We start with a 66-residue minibinder that rests two helices against its target, a methylated-DNA-(protein)-cysteine S-methyltransferase DNA binding protein from Simiduia.

Here is the target: MKTDDFRDQVLALLHGIPAGRITSYGRLAAQAGHPGRARMVGAMMRNLPKGTRLPWHRVVAANGKPAFPQGSKAWLRQLALLEAEGLSISVAGKVTGEVWWP

And here is the starting design: MERLRREIRALERTIEGKYQTFEAMVRAGESEGAQTRLFREIRRLVVILHRMEWRLLDLEAEAAAQ

Predicted structure:
Amino acid sequence: MKTDDFRDQVLALLHGIPAGRITSYGRLAAQAGHPGRARMVGAMMRNLPKGTRLPWHRVVAANGKPAFPQGSKAWLRQLALLEAEGLSISVAGKVTGEVWWP
Amino acid sequence: MERLRREIRALERTIEGKYQTFEAMVRAGESEGAQTRLFREIRRLVVILHRMEWRLLDLEAEAAAQ
Repeated sequence: MKTDDFRDQVLALLHGIPAGRITSYGRLAAQAGHPGRARMVGAMMRNLPKGTRLPWHRVVAANGKPAFPQGSKAWLRQLALLEAEGLSISVAGKVTGEVWWP
Repeated sequence: MERLRREIRALERTIEGKYQTFEAMVRAGESEGAQTRLFREIRRLVVILHRMEWRLLDLEAEAAAQ
């Protein structure tokens, strides 16, 4: 299968994640037809253009935490954006509640 | 545009300092309420920083289109 087909599917799914909900890299990969490509999805999120309107911040690790180093700018930004959408954040940086999409 | 860049850098430094304080609170075992309040304040400041950065991108795009 062509990499472009997988990327197109992931980007379409990413576009559709509702505000106030989250998913994981593994869930997106599985929904796009390739459950083993979570790392590739992570790379795609990191390589999105600066200033993108795609909601990359709604994609976290399976444990409910950002995949960025704790305390980094990206880590803080992702959590801040999620909280601004109404999600609850623990002191450990975990998104809590029944908020997993789909 | 240079004023906005200075304000962004100043806010970044403030956020860094508050995050260092937050980490110290966690290490010291300060109450969960105090930890939660400071972490929430930090995230609120990060939203403000995010909005300032978007405004700067808009200004830069307008300048490039001139």

The binder's second helix makes most of the contact. Its Arg43, Val46, Val47 and His50 lie along a target helix, around Leu76, Arg77, Leu79 and Ala80. On either side, binder Arg40 pairs with target Glu83, and binder Glu53 with target Arg77. Farther out, binder Phe39 meets target Trp75 and Val91, while binder Trp54 reaches a target loop. From the first helix, Tyr19 leans on target Gly71, Trp75 and Leu76, and Glu12 pairs with target Lys73.

Every structure and effect we discuss is computed, and none has been confirmed by experiment.

## Design 1: I42F

Binder Ile42, which only grazes target Leu76, becomes phenylalanine. Applied to this binder, I42F is predicted to be highly detrimental to binding. The variant cannot be placed reliably on the target, so we have no new contacts to read. Perhaps the ring needs more room than this position offers. We keep isoleucine.

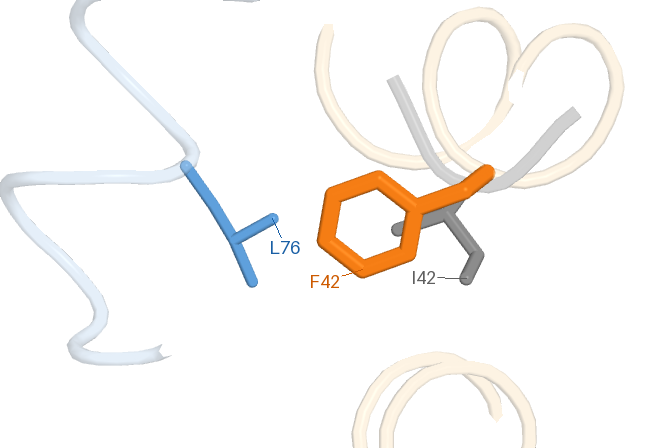
I42F is laid onto the earlier design's pose, with the old side chain in gray, the new one in orange and target Leu76 in blue. Here and below, any dashes link polar atoms that lie close in one sampled model; the text follows the consensus of the predictions, so the two can differ.

## Design 2: V47N

Binder Val47 sits against target Ala80, and here it becomes asparagine. Relative to the best design so far, still our starting one, V47N is expected to harm binding greatly. No dependable arrangement of the complex emerges. Alanine's methyl group offers an amide no hydrogen bond, so covering it with asparagine is plausibly costly.

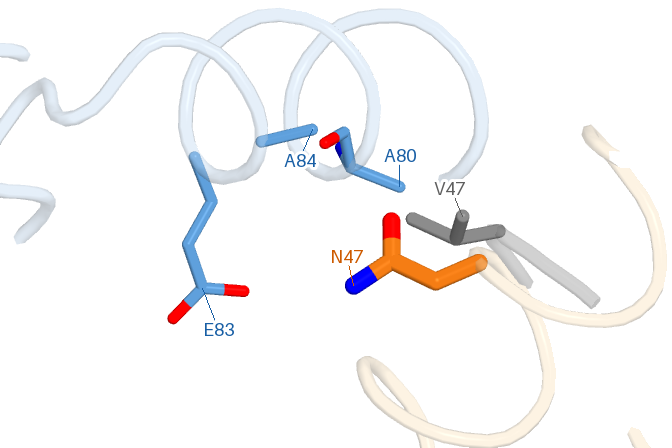
V47N is shown with target Ala80, Glu83 and Ala84.

## Design 3: H50N

Binder His50 hydrogen-bonds to target Arg77 and touches Leu81. With asparagine in its place, the design is predicted to bind far worse than the best design so far. Its position on the target becomes uncertain. A shorter, neutral side chain may give up the ring's contacts and offer little in return.

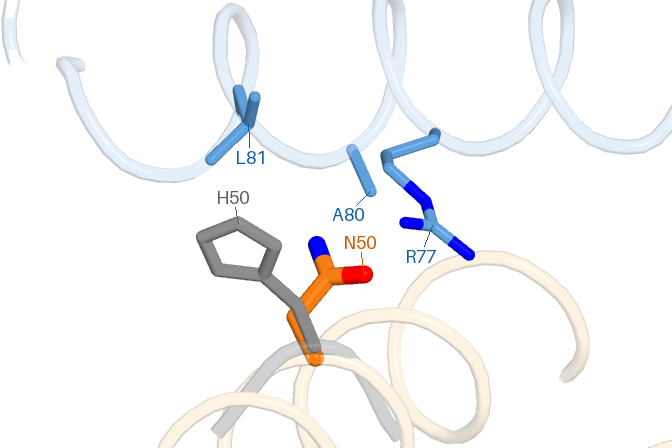
H50N appears beside target Arg77, Ala80 and Leu81.

## Design 4: R43V

Valine replaces binder Arg43, which stretches across target Leu79, Ala80 and Ile89 and forms a salt bridge with Glu83. Set R43V against the best design so far, and predicted binding heavily favors keeping arginine. The variant finds no convincing fit. Valine is short, branches next to the backbone and is less comfortable in a helix, any of which could matter.

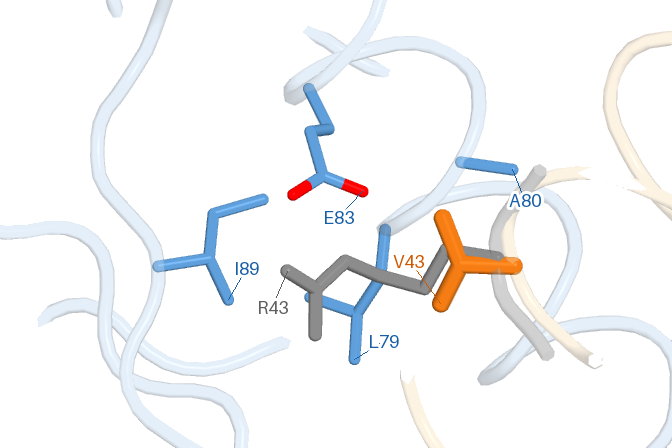
R43V is drawn among target Leu79, Ala80, Glu83 and Ile89.

## Design 5: H50W

We return to binder His50, beside target Arg77 and Leu81, and make it tryptophan. In the calculations, H50W is predicted to weaken binding severely. There is no trustworthy bound structure to inspect, though crowding is a reasonable guess. Since the smaller asparagine also fares badly, size alone seems an incomplete account of this position.

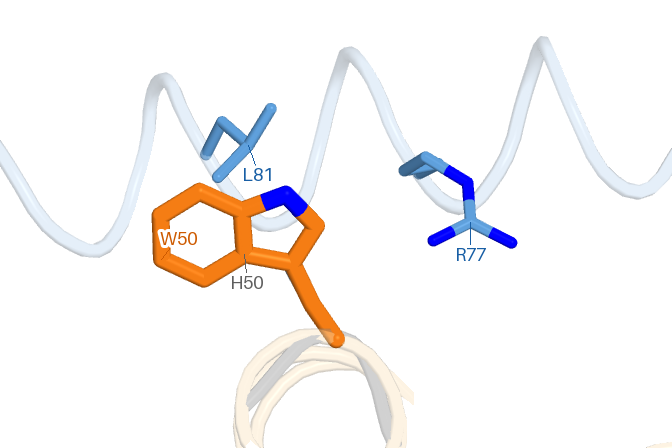
H50W is shown next to target Arg77 and Leu81.

## Design 6: E12K

Binder Glu12 forms a salt bridge with target Lys73, and E12K reverses its charge. In the modelled complex, this variant binds much less favorably than the best design so far. How it would dock is unresolved, but we can suspect repulsion, with one lysine now facing another. The starting design stays.

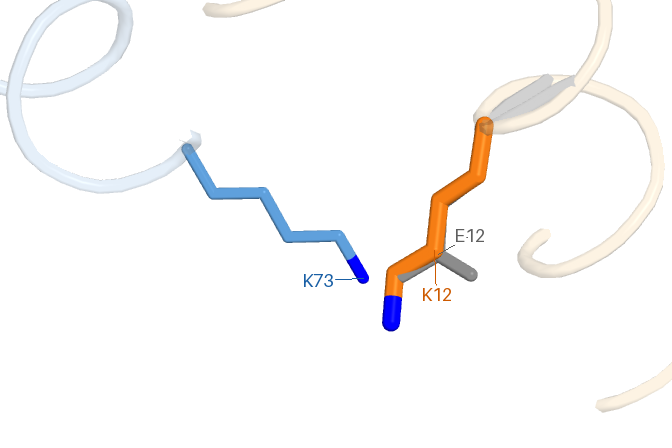
E12K is overlaid on the earlier design's pose, near target Lys73.

## Design 7: H50D

Now aspartate replaces binder His50, the neighbor of target Arg77 and Leu81. Applied to this binder, H50D is predicted to benefit binding. Asp50 gives up the Leu81 contact but forms a salt bridge with Arg77, and binder Glu53 gains one with target Lys73.

Compare this with asparagine, which has nearly the same shape and no charge. The contrast suggests that the negative charge is what suits this positive patch of the target. We carry H50D forward.

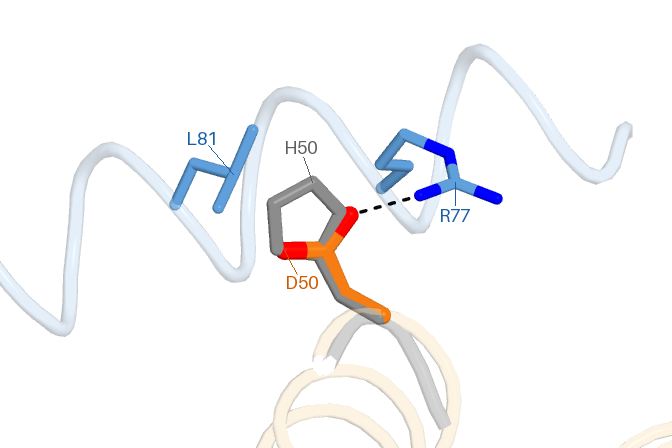
H50D is seen with target Arg77 and Leu81.

## Design 8: F39W

Binder Phe39, nestled against target Trp75 and Val91, grows into tryptophan. Relative to the best design so far, which now contains Asp50, F39W is expected to be very damaging to binding. The prediction no longer settles on a bound arrangement. Both residues are aromatic, so the likely trouble is fitting a double ring into a space that suits a single one.

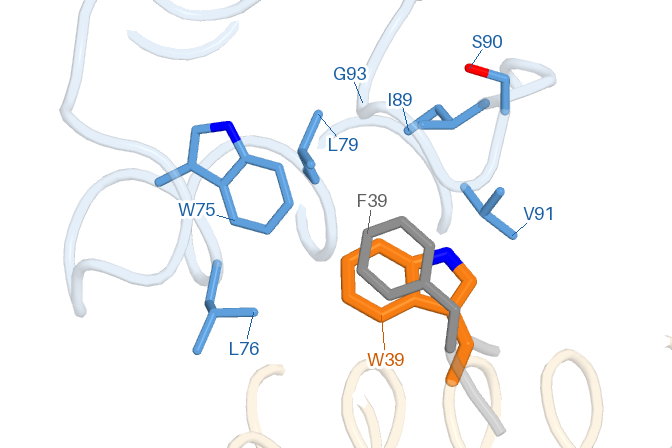
F39W is shown with target residues including Trp75, Leu79, Ile89 and Val91.

## Design 9: R43L

Leucine replaces binder Arg43, which contacts target Leu79, Ala80 and Ile89 and pairs with Glu83. Relative to the best design so far, R43L is predicted to bind better. Leu43 lies against target Leu79, Ala80 and Glu83, without the salt bridge or the Ile89 contact.

So that charge pair appears dispensable. Leucine may cover this largely nonpolar patch without the cost of partly burying a charge, and it reaches farther than valine, although valine was tried before Asp50 was present. We carry R43L forward alongside H50D.

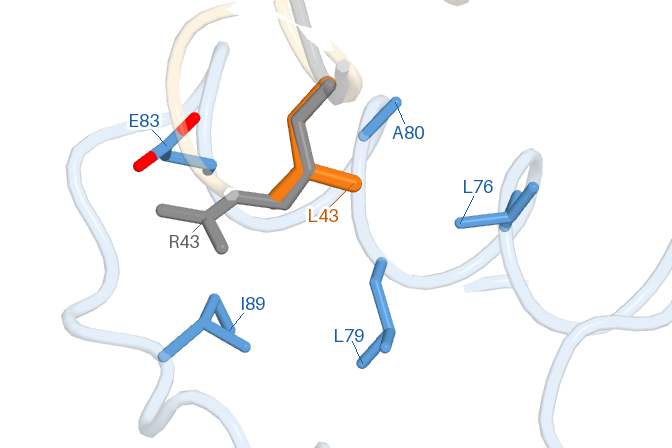
R43L appears among target Leu76, Leu79, Ala80, Glu83 and Ile89.

## Design 10: V47I

Binder Val47, resting on target Ala80, gains a carbon to become isoleucine. Between V47I and the best design so far, predicted binding is roughly a tie. Ile47 keeps Ala80 and also reaches target Leu81 and Ala84. A slightly larger nonpolar group seems to fit, but the extra contacts bring no clear gain, and we keep valine.

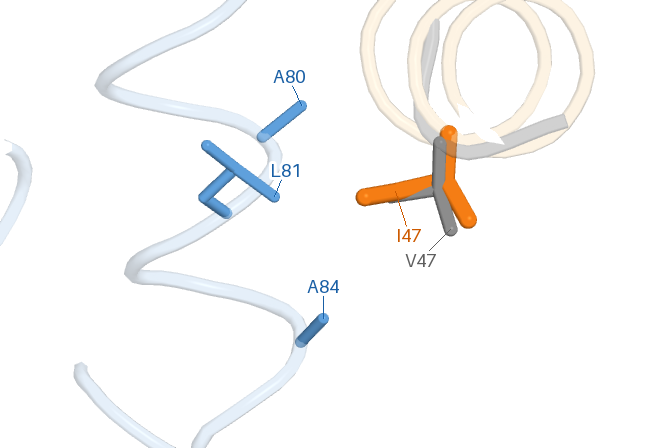
V47I is drawn with target Ala80, Leu81 and Ala84.

## Design 11: L43N

Binder Leu43 covers target Leu79, Ala80 and Glu83, and we exchange it for asparagine, similar in size but polar. In the calculations, L43N is predicted to weaken binding sharply. Asn43 still touches Ala80 and Glu83, even hydrogen-bonding to the latter, and binder Phe39 picks up target Ile89. However, the contact with Leu79 is lost. Arginine and leucine both make it, which suggests that nonpolar coverage there matters more than a hydrogen bond.

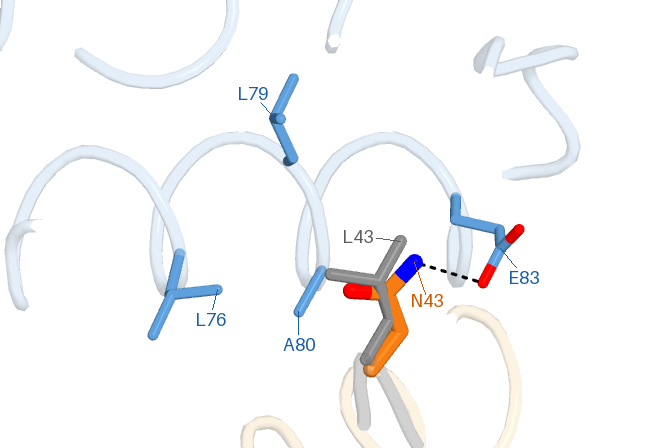
L43N is shown beside target Leu76, Leu79, Ala80 and Glu83.

## Design 12: D50S

Serine replaces binder Asp50, the salt-bridge partner of target Arg77. In the modelled complex, D50S binds less favorably than the best design so far. Ser50, short and neutral, makes only glancing contact with Arg77. That supports our reading that charge matters here, and aspartate stays.

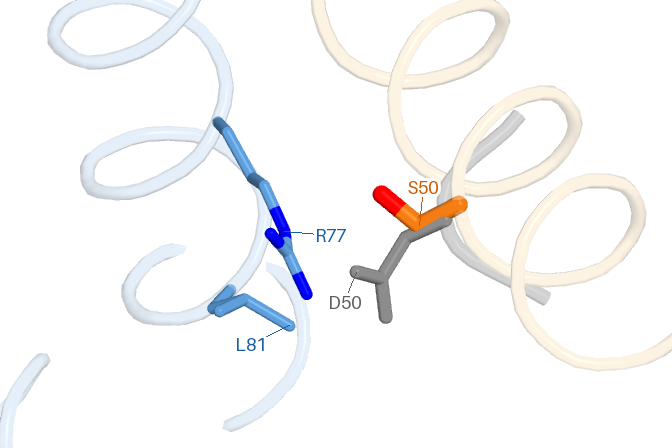
D50S is pictured with target Arg77 and Leu81.

## Design 13: W54F

Binder Trp54 lies against target Gly51 and Arg53, in a loop, and here shrinks to phenylalanine. Applied to this binder, W54F is predicted to be about neutral for binding. Phe54 retains Gly51 and loses Arg53, so the latter contact probably contributes little. We keep tryptophan.

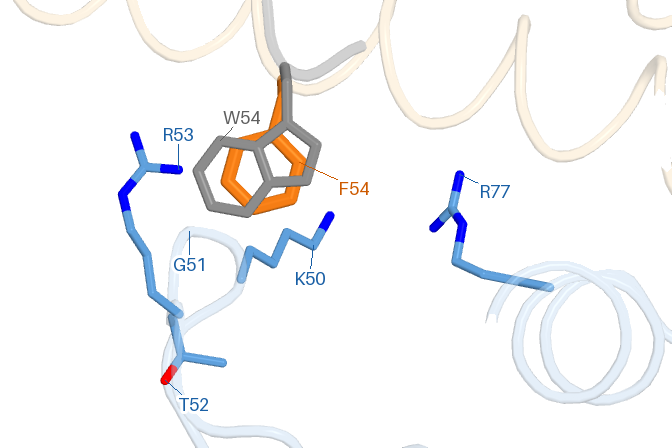
W54F appears with target Lys50, Gly51, Thr52, Arg53 and Arg77.

## Design 14: W54H

The same binder tryptophan, on target Gly51 and Arg53, now becomes the more polar histidine. Relative to the best design so far, W54H is expected to make little difference to binding. His54 touches only Gly51, while binder Glu53 picks up a salt bridge with target Arg77. With three different rings faring alike, this position looks permissive. Trp54 again stays.

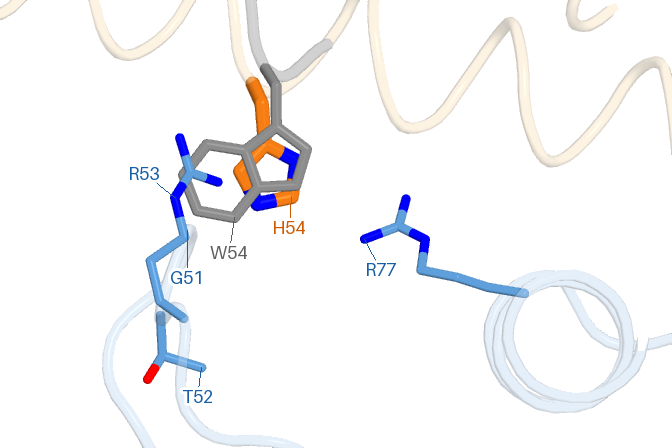
W54H is shown near target Gly51, Thr52, Arg53 and Arg77.

## Design 15: E12S

Binder Glu12, paired with target Lys73, becomes serine. E12S is predicted to bind about the same as the best design so far. Ser12 has no lasting contact with the target, so this salt bridge seems expendable, perhaps because binder Glu53 also pairs with Lys73. The earlier lysine result may then reflect repulsion more than a lost bridge, though that change was made in the starting design. We retain glutamate.

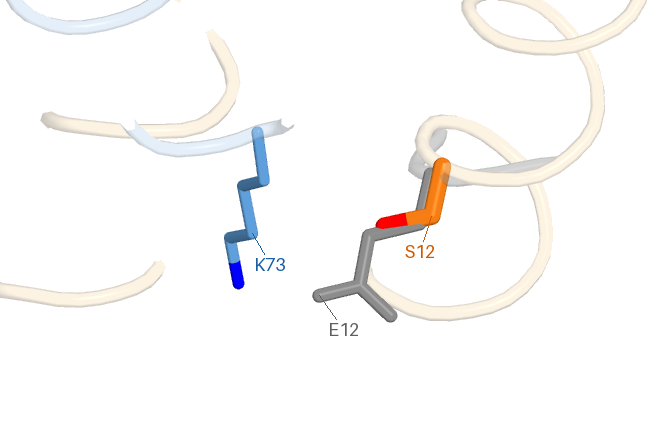
E12S is drawn alongside target Lys73.

## Design 16: I42Q

Glutamine replaces binder Ile42, which just brushes target Leu76. Comparing I42Q with the best design so far, the predicted advantage in binding goes to isoleucine. Gln42 brushes Leu76 in much the same way, and binder Phe39 gains contact with target Ile89, so the contacts do not explain the loss. Possibly isoleucine helps hold the binder's own helices in place.

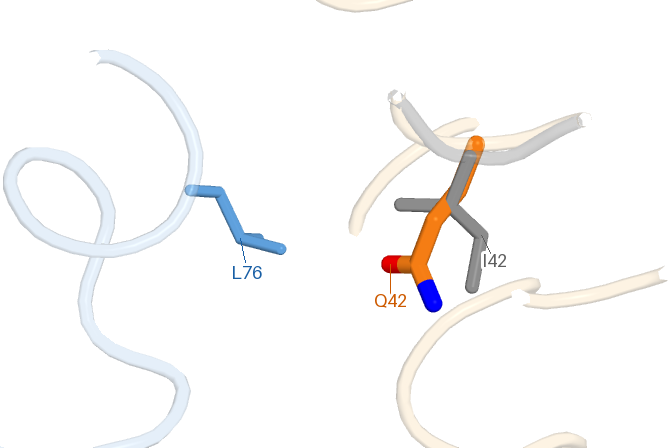
I42Q is seen next to target Leu76.

## Design 17: I42Y

Binder Ile42, at the fringe of target Leu76, now becomes tyrosine. In the calculations, I42Y is predicted to weaken binding drastically, and the binder's placement is left in doubt. This echoes phenylalanine and suggests that a bulky ring fits poorly here. Isoleucine stays.

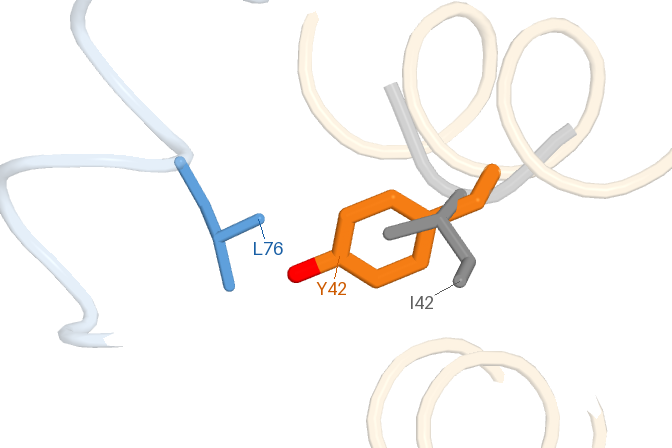
I42Y is shown with target Leu76.

## The resulting design

The best design overall is R43L/H50D: MERLRREIRALERTIEGKYQTFEAMVRAGESEGAQTRLFREILRLVVILDRMEWRLLDLEAEAAAQ

It is predicted to bind far better than the starting design, and its interface is modelled with confidence. In that model, binder Asp50 pairs with target Arg77, binder Glu53 pairs with target Lys73, and binder Phe22 joins Phe39 against target Val91.

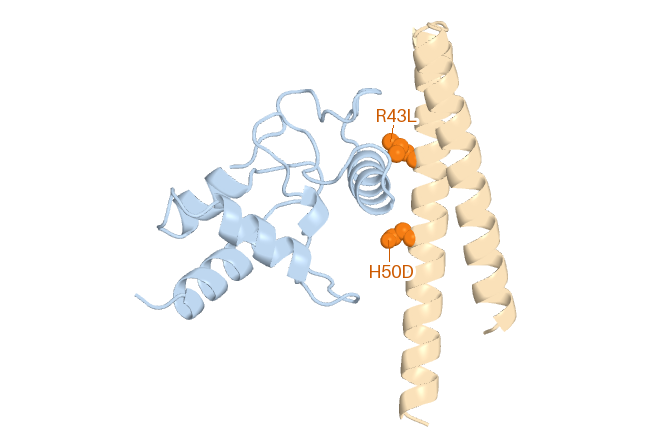
The whole final complex shows the target in pale blue and the binder in pale orange, with the R43L/H50D side chains as orange spheres.

So what does this target want from a binder? The predictions favor a nonpolar center over target Leu76, Leu79 and Ala80, with leucine at binder position 43 and valine or isoleucine at 47. Next to it, they favor a negative charge, aspartate at binder position 50, facing target Arg77, and on the other side phenylalanine at 39, against target Trp75 and Val91. Binder Tyr19, Phe22, Arg40, Val46 and Glu53 also line the interface, but they are never varied, so their importance is untested.

On the binder, position 54 tolerates smaller rings and position 12 tolerates serine. The predictions argue against lysine at 12, asparagine at 43 or 47, valine at 43, the uncharged replacements tried at 50, and a larger ring at 39. They also favor keeping isoleucine at 42 over an aromatic ring or glutamine, even though it hardly meets the target.